Side-chain substitutions in a minibinder against ResA

The target is the thiol-disulfide oxidoreductase ResA from Bacillota: MDERIFADYKLTLINIWATFCGPCLREMPDLGQLAADYADRGVQVVGIVVDVPQTSGAFSQDMVLTARDLVEQTGANYLHLLPSADLIAAKLSGVSSVPETIFVNNKGELVGQSYVGSHSGEEWSKMIDALLETAG

The starting design is an 84-residue minibinder: MFEDFKKLSREELEEFDNLLKMMSRENLYRMSEEKREEIRRAQKRFFEKHPSFKRLYEKYGGDQEEFFSRLGAVYINYALAAAQ

Predicted complex (target, then binder):
Amino acid sequence: MDERIFADYKLTLINIWATFCGPCLREMPDLGQLAADYADRGVQVVGIVVDVPQTSGAFSQDMVLTARDLVEQTGANYLHLLPSADLIAAKLSGVSSVPETIFVNNKGELVGQSYVGSHSGEEWSKMIDALLETAG
Amino acid sequence: MFEDFKKLSREELEEFDNLLKMMSRENLYRMSEEKREEIRRAQKRFFEKHPSFKRLYEKYGGDQEEFFSRLGAVYINYALAAAQ
Repeated sequence: MDERIFADYKLTLINIWATFCGPCLREMPDLGQLAADYADRGVQVVGIVVDVPQTSGAFSQDMVLTARDLVEQTGANYLHLLPSADLIAAKLSGVSSVPETIFVNNKGELVGQSYVGSHSGEEWSKMIDALLETAG
Repeated sequence: MFEDFKKLSREELEEFDNLLKMMSRENLYRMSEEKREEIRRAQKRFFEKHPSFKRLYEKYGGDQEEFFSRLGAVYINYALAAAQ
């Protein structure tokens, strides 16, 4: 993952999801709204879609289109990353559940703890507000 | 769960991969609660057809849809590690 995507933000919420994951998709509309609501406060939301491969091919094209359509339907209109060797080594090799959400600072360093499972927009807002105060 | 997952046969893993792909396609076109019930029914039929997966569900428990999402994450993690 290129740490430069974090540099302009106080806090980045990273949401790890999969196209087969119903609970992931149920929270994504709230995450999309949250990304819009917190944009002017130095917070971004980034998704990682773990079941969509980076390599080309007919299957991977199908999966990319599926992920794009799901992002559009849920309104999760923020940056979504595909798995890369660096990302697999750094984080994805340890993931055993989706959805999973982590927060990183402007240097890409983990802040707080990881959160497993779907959460409401209100729950995420509380967590973000608390993390912004600590980082401040 | 990862260690138990590794004991599954190649045929069982292939059928699970097929189920995950079906879930992805149903999610693409079906965001309603009614269509989510169709996925839950397919998952239940999958358990009935595949005793090894039913035993995993009995061991780890919880909500069925969340279980399949968790198991799917484990499968993808395994597949990503193998691609390295």

The site on ResA includes the loop from Thr19 to Cys21, the helix bearing Pro23, Leu25 and Arg26, and a second helix bearing Leu70 and Gln73. Beside these lie Val50, Asp51, Ile88 and the loop from Ser93 to Val98. The binder meets this surface mainly with its second and fifth helices.

Every structure and outcome here comes from a predictive model, and none from measurement. Each candidate is compared with the reference, the best design so far, which at first is the starting design. All substitutions are in the binder.

N77E, in helix 5, gives a predicted loss, and the model cannot place the binder reliably. In the reference, Asn77 hydrogen-bonds to the backbone of target Ser93 and Val95. An amide can both donate and accept hydrogen bonds, whereas a carboxylate only accepts, so glutamate probably suits this backbone less well. Asn77 stays.

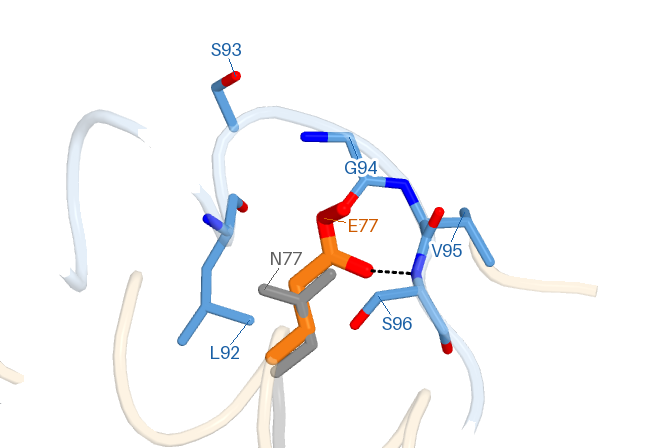
N77E beside target Ser93, Val95 and Ser96, with the old side chain gray, the new one orange and target residues blue. The close-ups each come from a single predicted structure, whose polar contacts are dashed; a bond that most other predictions lack is treated as absent in the text.

The E65T candidate is predicted to bind much more weakly, with no dependable binding geometry. Glu65, in helix 5, lies against target Pro23 and forms a salt bridge with target Arg26. Threonine is short and uncharged, so losing that ion pair is a likely cause. The glutamate is kept.

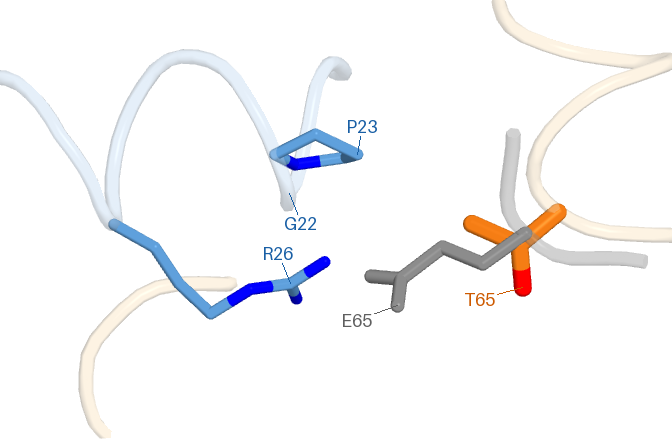
E65T with target Gly22, Pro23 and Arg26.

S24P is predicted to be severely damaging and leaves the binder's position uncertain. From helix 2, Ser24 hydrogen-bonds to target Thr19 and to the backbone of target Phe20. Proline has no hydroxyl to make these bonds and also tends to disrupt helices, and either could account for the result. Serine remains.

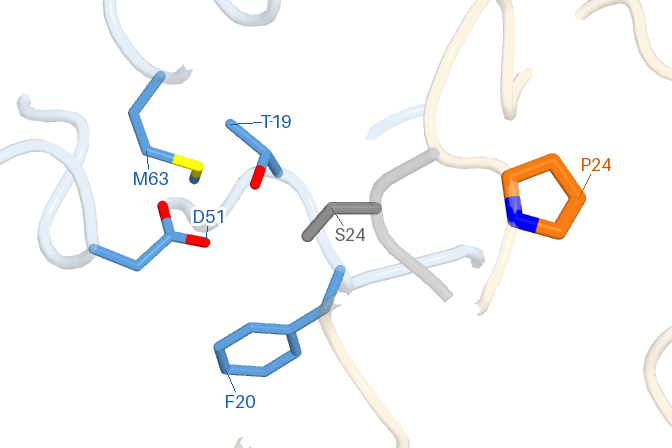
S24P, laid onto the reference pose, with target Thr19, Phe20 and Asp51.

R36L+Q84K brings a large predicted loss and no trustworthy complex. Arg36, in helix 3, rests against target Arg26, while the terminal Gln84 only grazes target Ile88. Removing a positive charge from beside another might look helpful, but arginines can stack despite their charge. With both substitutions made together, neither can be blamed individually, and both are dropped.

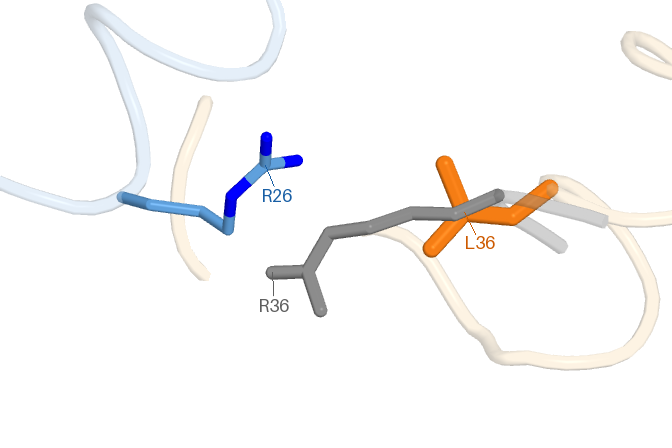
R36L, laid onto the reference pose, with target Arg26.

With Y29K, the design is predicted to bind better. Position 29, in helix 2, has no lasting contact with the target as either tyrosine or lysine, but binder Met31 now reaches target Leu25. The benefit thus seems indirect, perhaps a change in how the end of the helix settles. This candidate becomes the reference.

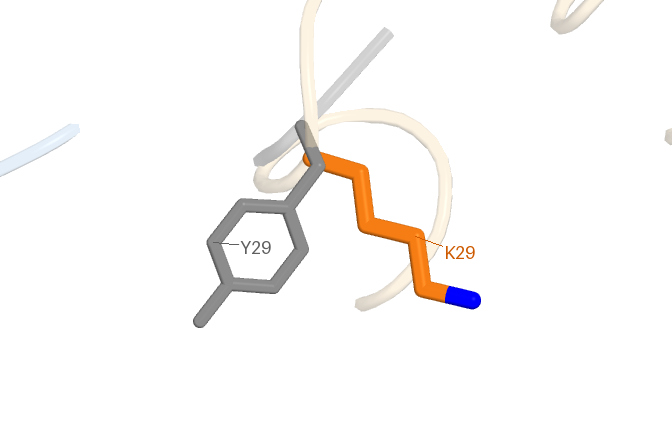
Y29K, with no target residue near enough to be drawn.

M23F+A73I is predicted to bind far worse, and no convincing arrangement emerges. In the reference, Met23 of helix 2 leans on target Phe20, and Ala73 of helix 5 fits against target Ser97 and Val98. Both substitutions add bulk at the interface, so crowding is plausible, though this candidate cannot show where. The pair is discarded.

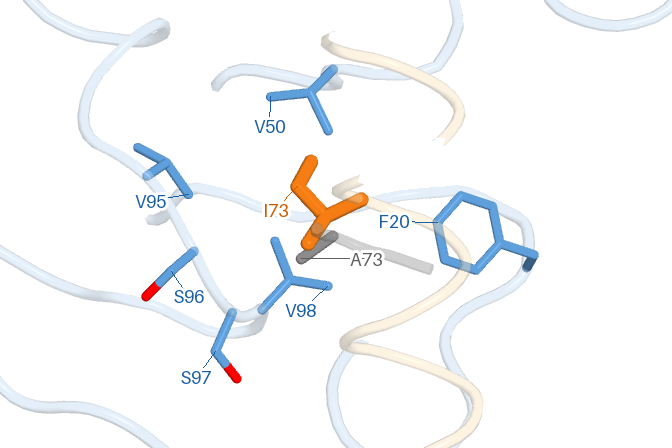
A73I with target Phe20, Val50 and Val95 through Val98.

For A73V, the predicted loss is large. Valine keeps the alanine's contacts with target Ser97 and Val98 and adds target Val95 and Ser96. However, binder Val74 loses target Ser96, and binder Asn77 no longer rests against target Ser93. The branched side chain appears to prop the helix away from the loop, gaining contacts at its neighbors' expense. Ala73 is retained.

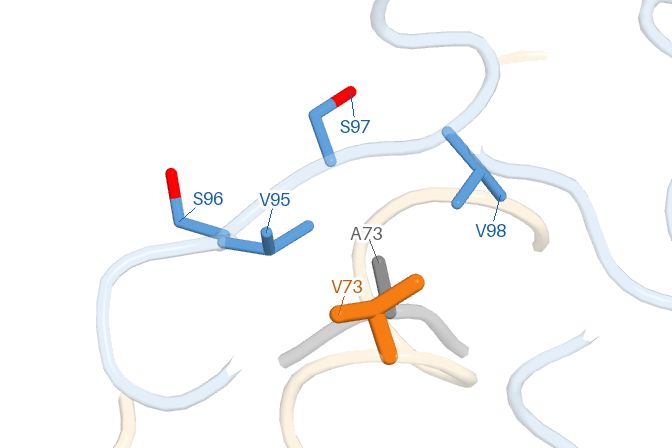
A73V with target Val95, Ser96, Ser97 and Val98.

The S69A candidate is predicted to bind more weakly. Both serine and alanine at this helix 5 position touch target Cys21, so the contacts do not explain the difference. The substitution removes only a hydroxyl, which suggests that this group contributes, although no hydrogen bond to the target is evident. Ser69 stays.

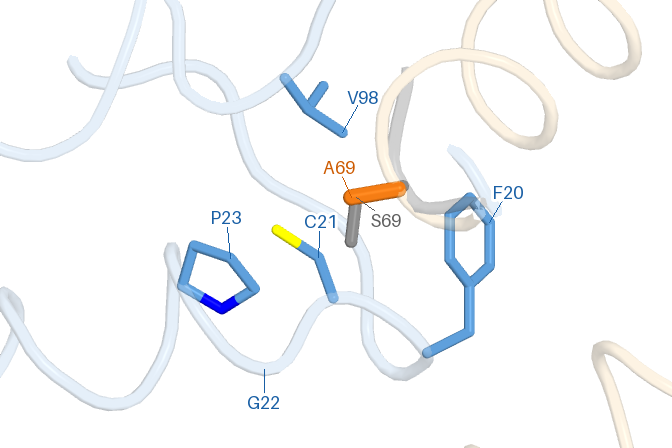
S69A with target Phe20, Cys21, Pro23 and Val98.

L80Y is predicted to be tolerated, with essentially no change. Leu80, in helix 5, touches target Ile88. Tyrosine keeps that contact, extends to target Pro83 and Leu92, and hydrogen-bonds to the backbone of target Val50, while binder Lys21 picks up target Phe59. There seems to be room for a ring, but the added contacts bring no predicted gain, and the reference is unchanged.

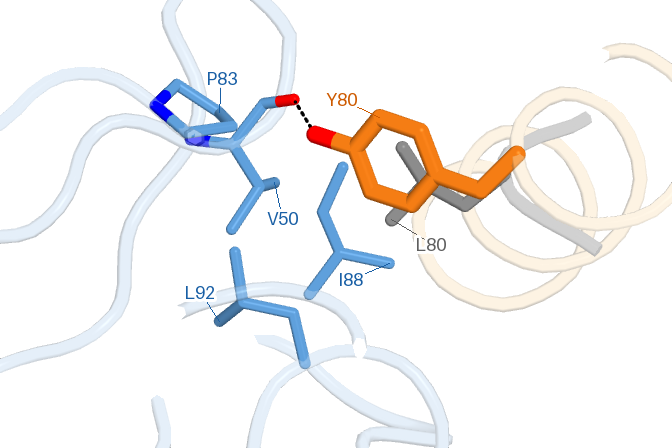
L80Y with target Val50, Pro83, Ile88 and Leu92.

S69T causes a steep predicted loss, and the binder has no well-defined placement. Threonine retains a hydroxyl but adds a methyl branch where serine meets target Cys21. Together with the milder loss for alanine, this suggests a tight space that favors a hydroxyl and has no room for branching. Serine is again kept.

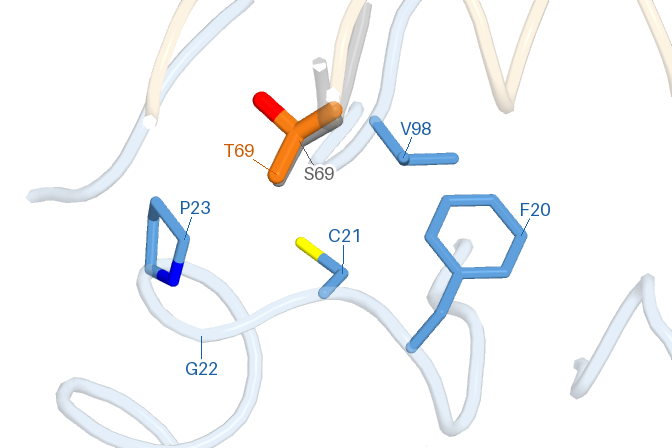
S69T with target Phe20, Cys21, Pro23 and Val98.

On its own, A73I is predicted to be highly damaging, with no reliable fit to the target. It is therefore sufficient to explain the loss seen with M23F+A73I. Isoleucine, like valine, branches close to the backbone, and the space against target Ser97 and Val98 seems to suit little more than a methyl group. The alanine remains.

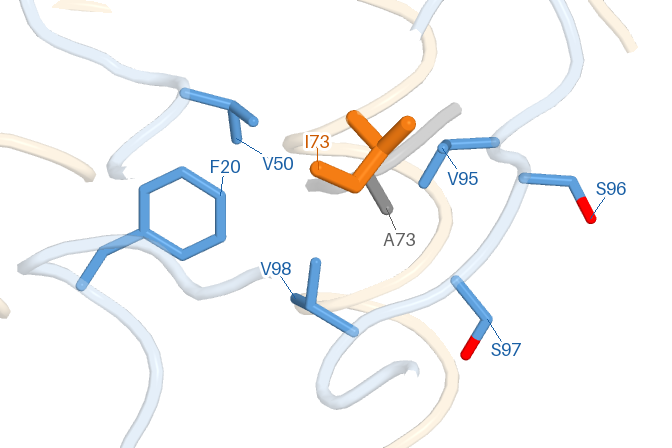
A73I with target Phe20, Val50 and Val95 through Val98.

L28S yields a predicted gain. Leu28, in helix 2, lies against target Thr66 and Asp69, whereas serine touches target Leu70 instead, and the hydrogen bond from the binder backbone to target Gln73 persists. Binder Met31 now also meets Gln73 and bonds to it through its own backbone. The smaller side chain may let this stretch settle closer to the target helix. The reference now carries Y29K+L28S.

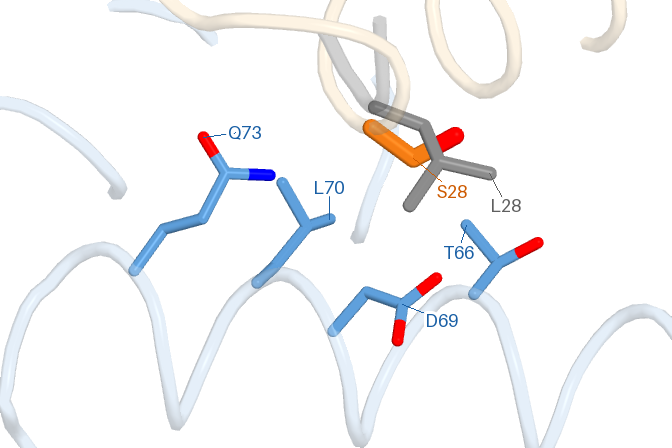
L28S with target Thr66, Asp69, Leu70 and Gln73.

E66R leaves predicted binding about the same. Glu66, in helix 5, only brushes target Pro23, and arginine finds no stable partner on the target. Binder Arg36 also loses its contact with target Arg26. Position 66 seems peripheral enough to accept a charge reversal, but the substitution is not adopted.

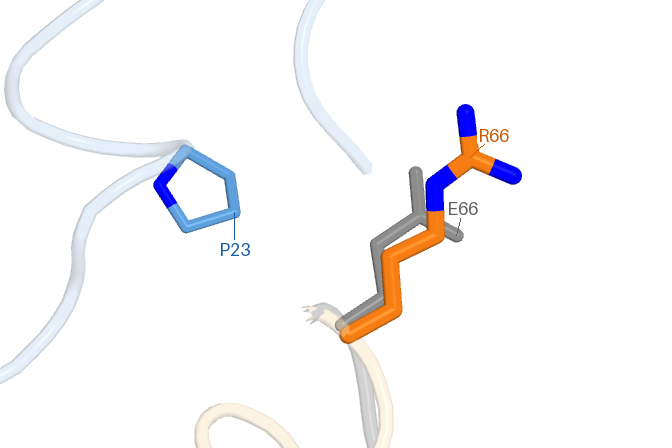
E66R with target Pro23.

M23F alone is predicted to bind about as well as the reference, although the binder shifts on the target. Phenylalanine gives up the methionine's contact with target Phe20, and binder Met31 leaves target Leu25 and Gln73. In exchange, binder Arg10 and Asp17 hydrogen-bond to the backbone of target Thr55, and Asp17 touches target Gln54. These changes apparently offset each other, so a similar outcome conceals a different interface. Met23 stays.

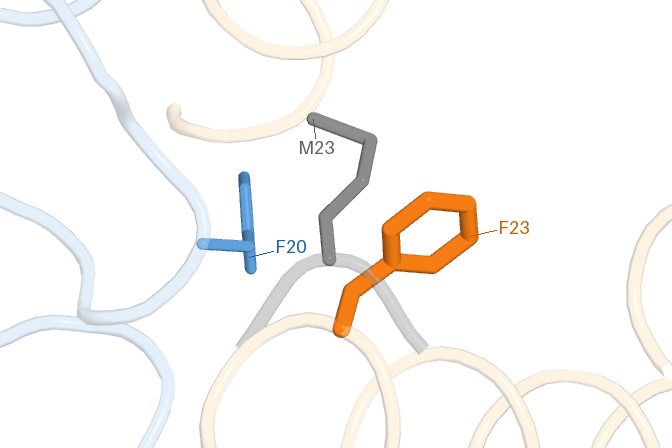
M23F with target Phe20.

The E26L+L80Y candidate is predicted to bind more tightly. Neither glutamate nor leucine at position 26, in helix 2, keeps contact with the target. Tyr80 touches target Ile88, as leucine does, without the wider contacts seen earlier, and binder Ile76 gains target Val50. Leucine may stabilize the helix, and L80Y alone was neutral, but that comparison preceded L28S, so the credit cannot be assigned. Both substitutions enter the reference.

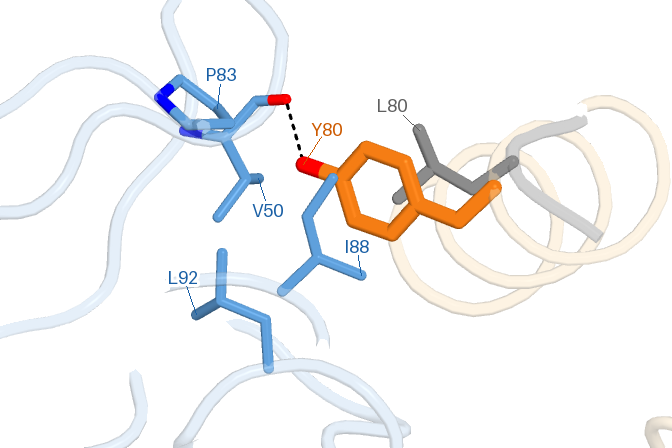
L80Y with target Val50, Pro83, Ile88 and Leu92.

S24V+G72Y is predicted to bind far more weakly, and the model settles on no clear complex. Valine removes the hydroxyl with which Ser24 bonds to target Thr19 and Phe20. Tyrosine introduces a large ring where Gly72, in helix 5, just skims target Phe20. Lost hydrogen bonds would agree with the S24P result, but crowding could also be responsible. Neither substitution is kept.

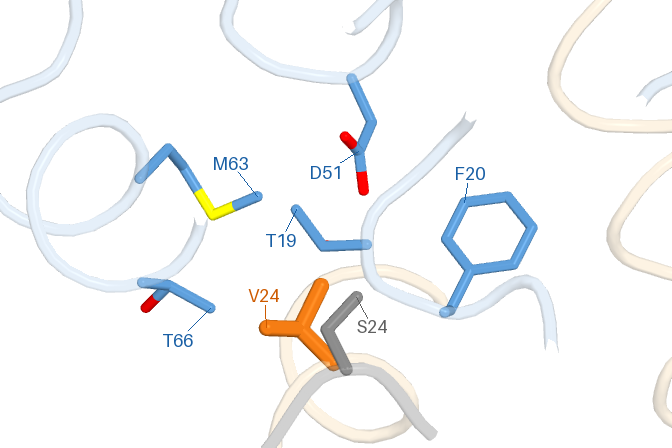
S24V with target Thr19, Phe20, Asp51 and Thr66.

Y57L produces a large predicted loss, although neither side chain at this helix 4 position stays in contact with the target. Binder Met23 loses target Phe20, and binder Ser28 loses target Leu70 and Gln73. Binder Asn27 and Lys29 instead bond to Gln73 through their backbones. Tyr57 may support the fold that positions helix 2, and it is retained.

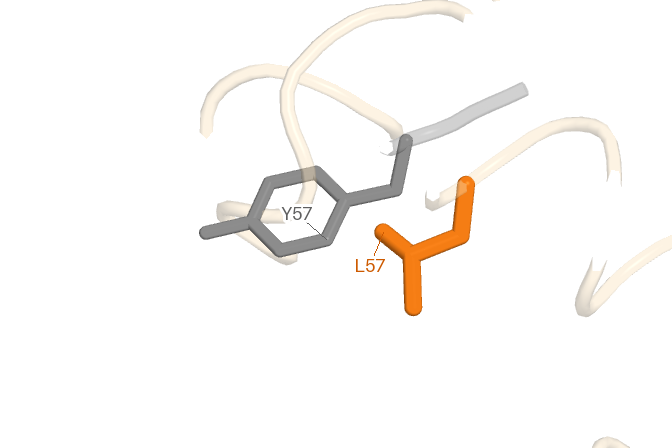
Y57L, with no target residue within drawing range.

M22I+K35R has no appreciable predicted effect. Position 22 is in helix 2 and position 35 in helix 3, and neither engages the target consistently before or after. Both substitutions preserve the side chain's character, hydrophobic and positive respectively, which probably explains why the pair is tolerated. The reference stands.

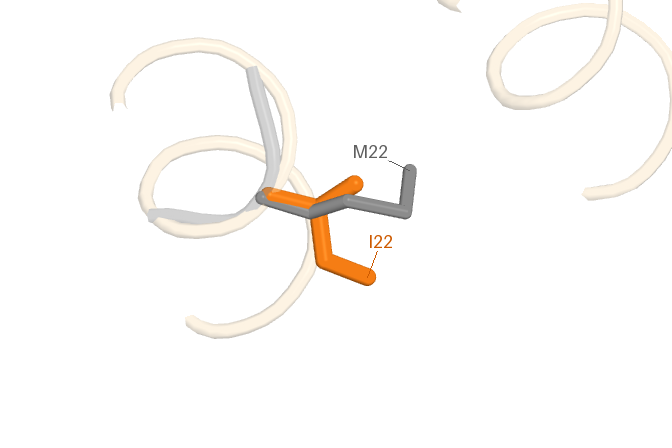
M22I, with no target residue close enough to appear.

The best design carries E26L+L28S+Y29K+L80Y and is predicted to bind far better than the starting design, with a confidently modelled interface. Its sequence is: MFEDFKKLSREELEEFDNLLKMMSRLNSKRMSEEKREEIRRAQKRFFEKHPSFKRLYEKYGGDQEEFFSRLGAVYINYAYAAAQ

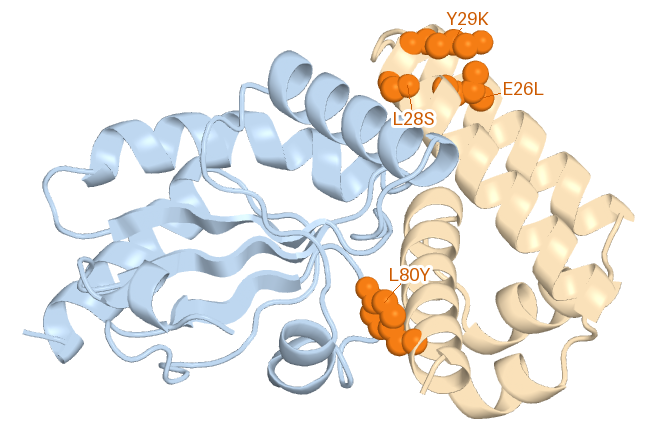
The whole final complex, with the target pale blue, the binder pale orange and side chains that differ from the start as orange spheres.

Against ResA, the predictions favor small side chains at the close-fitting positions and polar groups matched to specific partners. On binder helix 2, they favor serine at 24 to hydrogen-bond with target Thr19 and Phe20, and serine over leucine at 28, beside target Leu70 and Gln73. Binder Leu20 and Met23 cover target Phe20, Asn27 bonds to the target Thr19 backbone, and Met31 spans target Leu25, Gln73 and Thr74.

On binder helix 5, the predictions favor glutamate at 65 for target Arg26, serine at 69 against target Cys21, alanine at 73 against target Ser97 and Val98, and a neutral asparagine at 77 for the target Val95 backbone. Binder Arg70, Val74 and Ile76 add contacts but were never varied, and position 80 accepts leucine or tyrosine beside target Ile88.

The changes to avoid, according to the model, are branched side chains at binder positions 69 and 73, proline at 24, a negative charge at 77 and loss of the carboxylate at 65. Positions that do not touch the target also deserve attention, since the predictions favor lysine over tyrosine at 29 and strongly favor tyrosine over leucine at 57.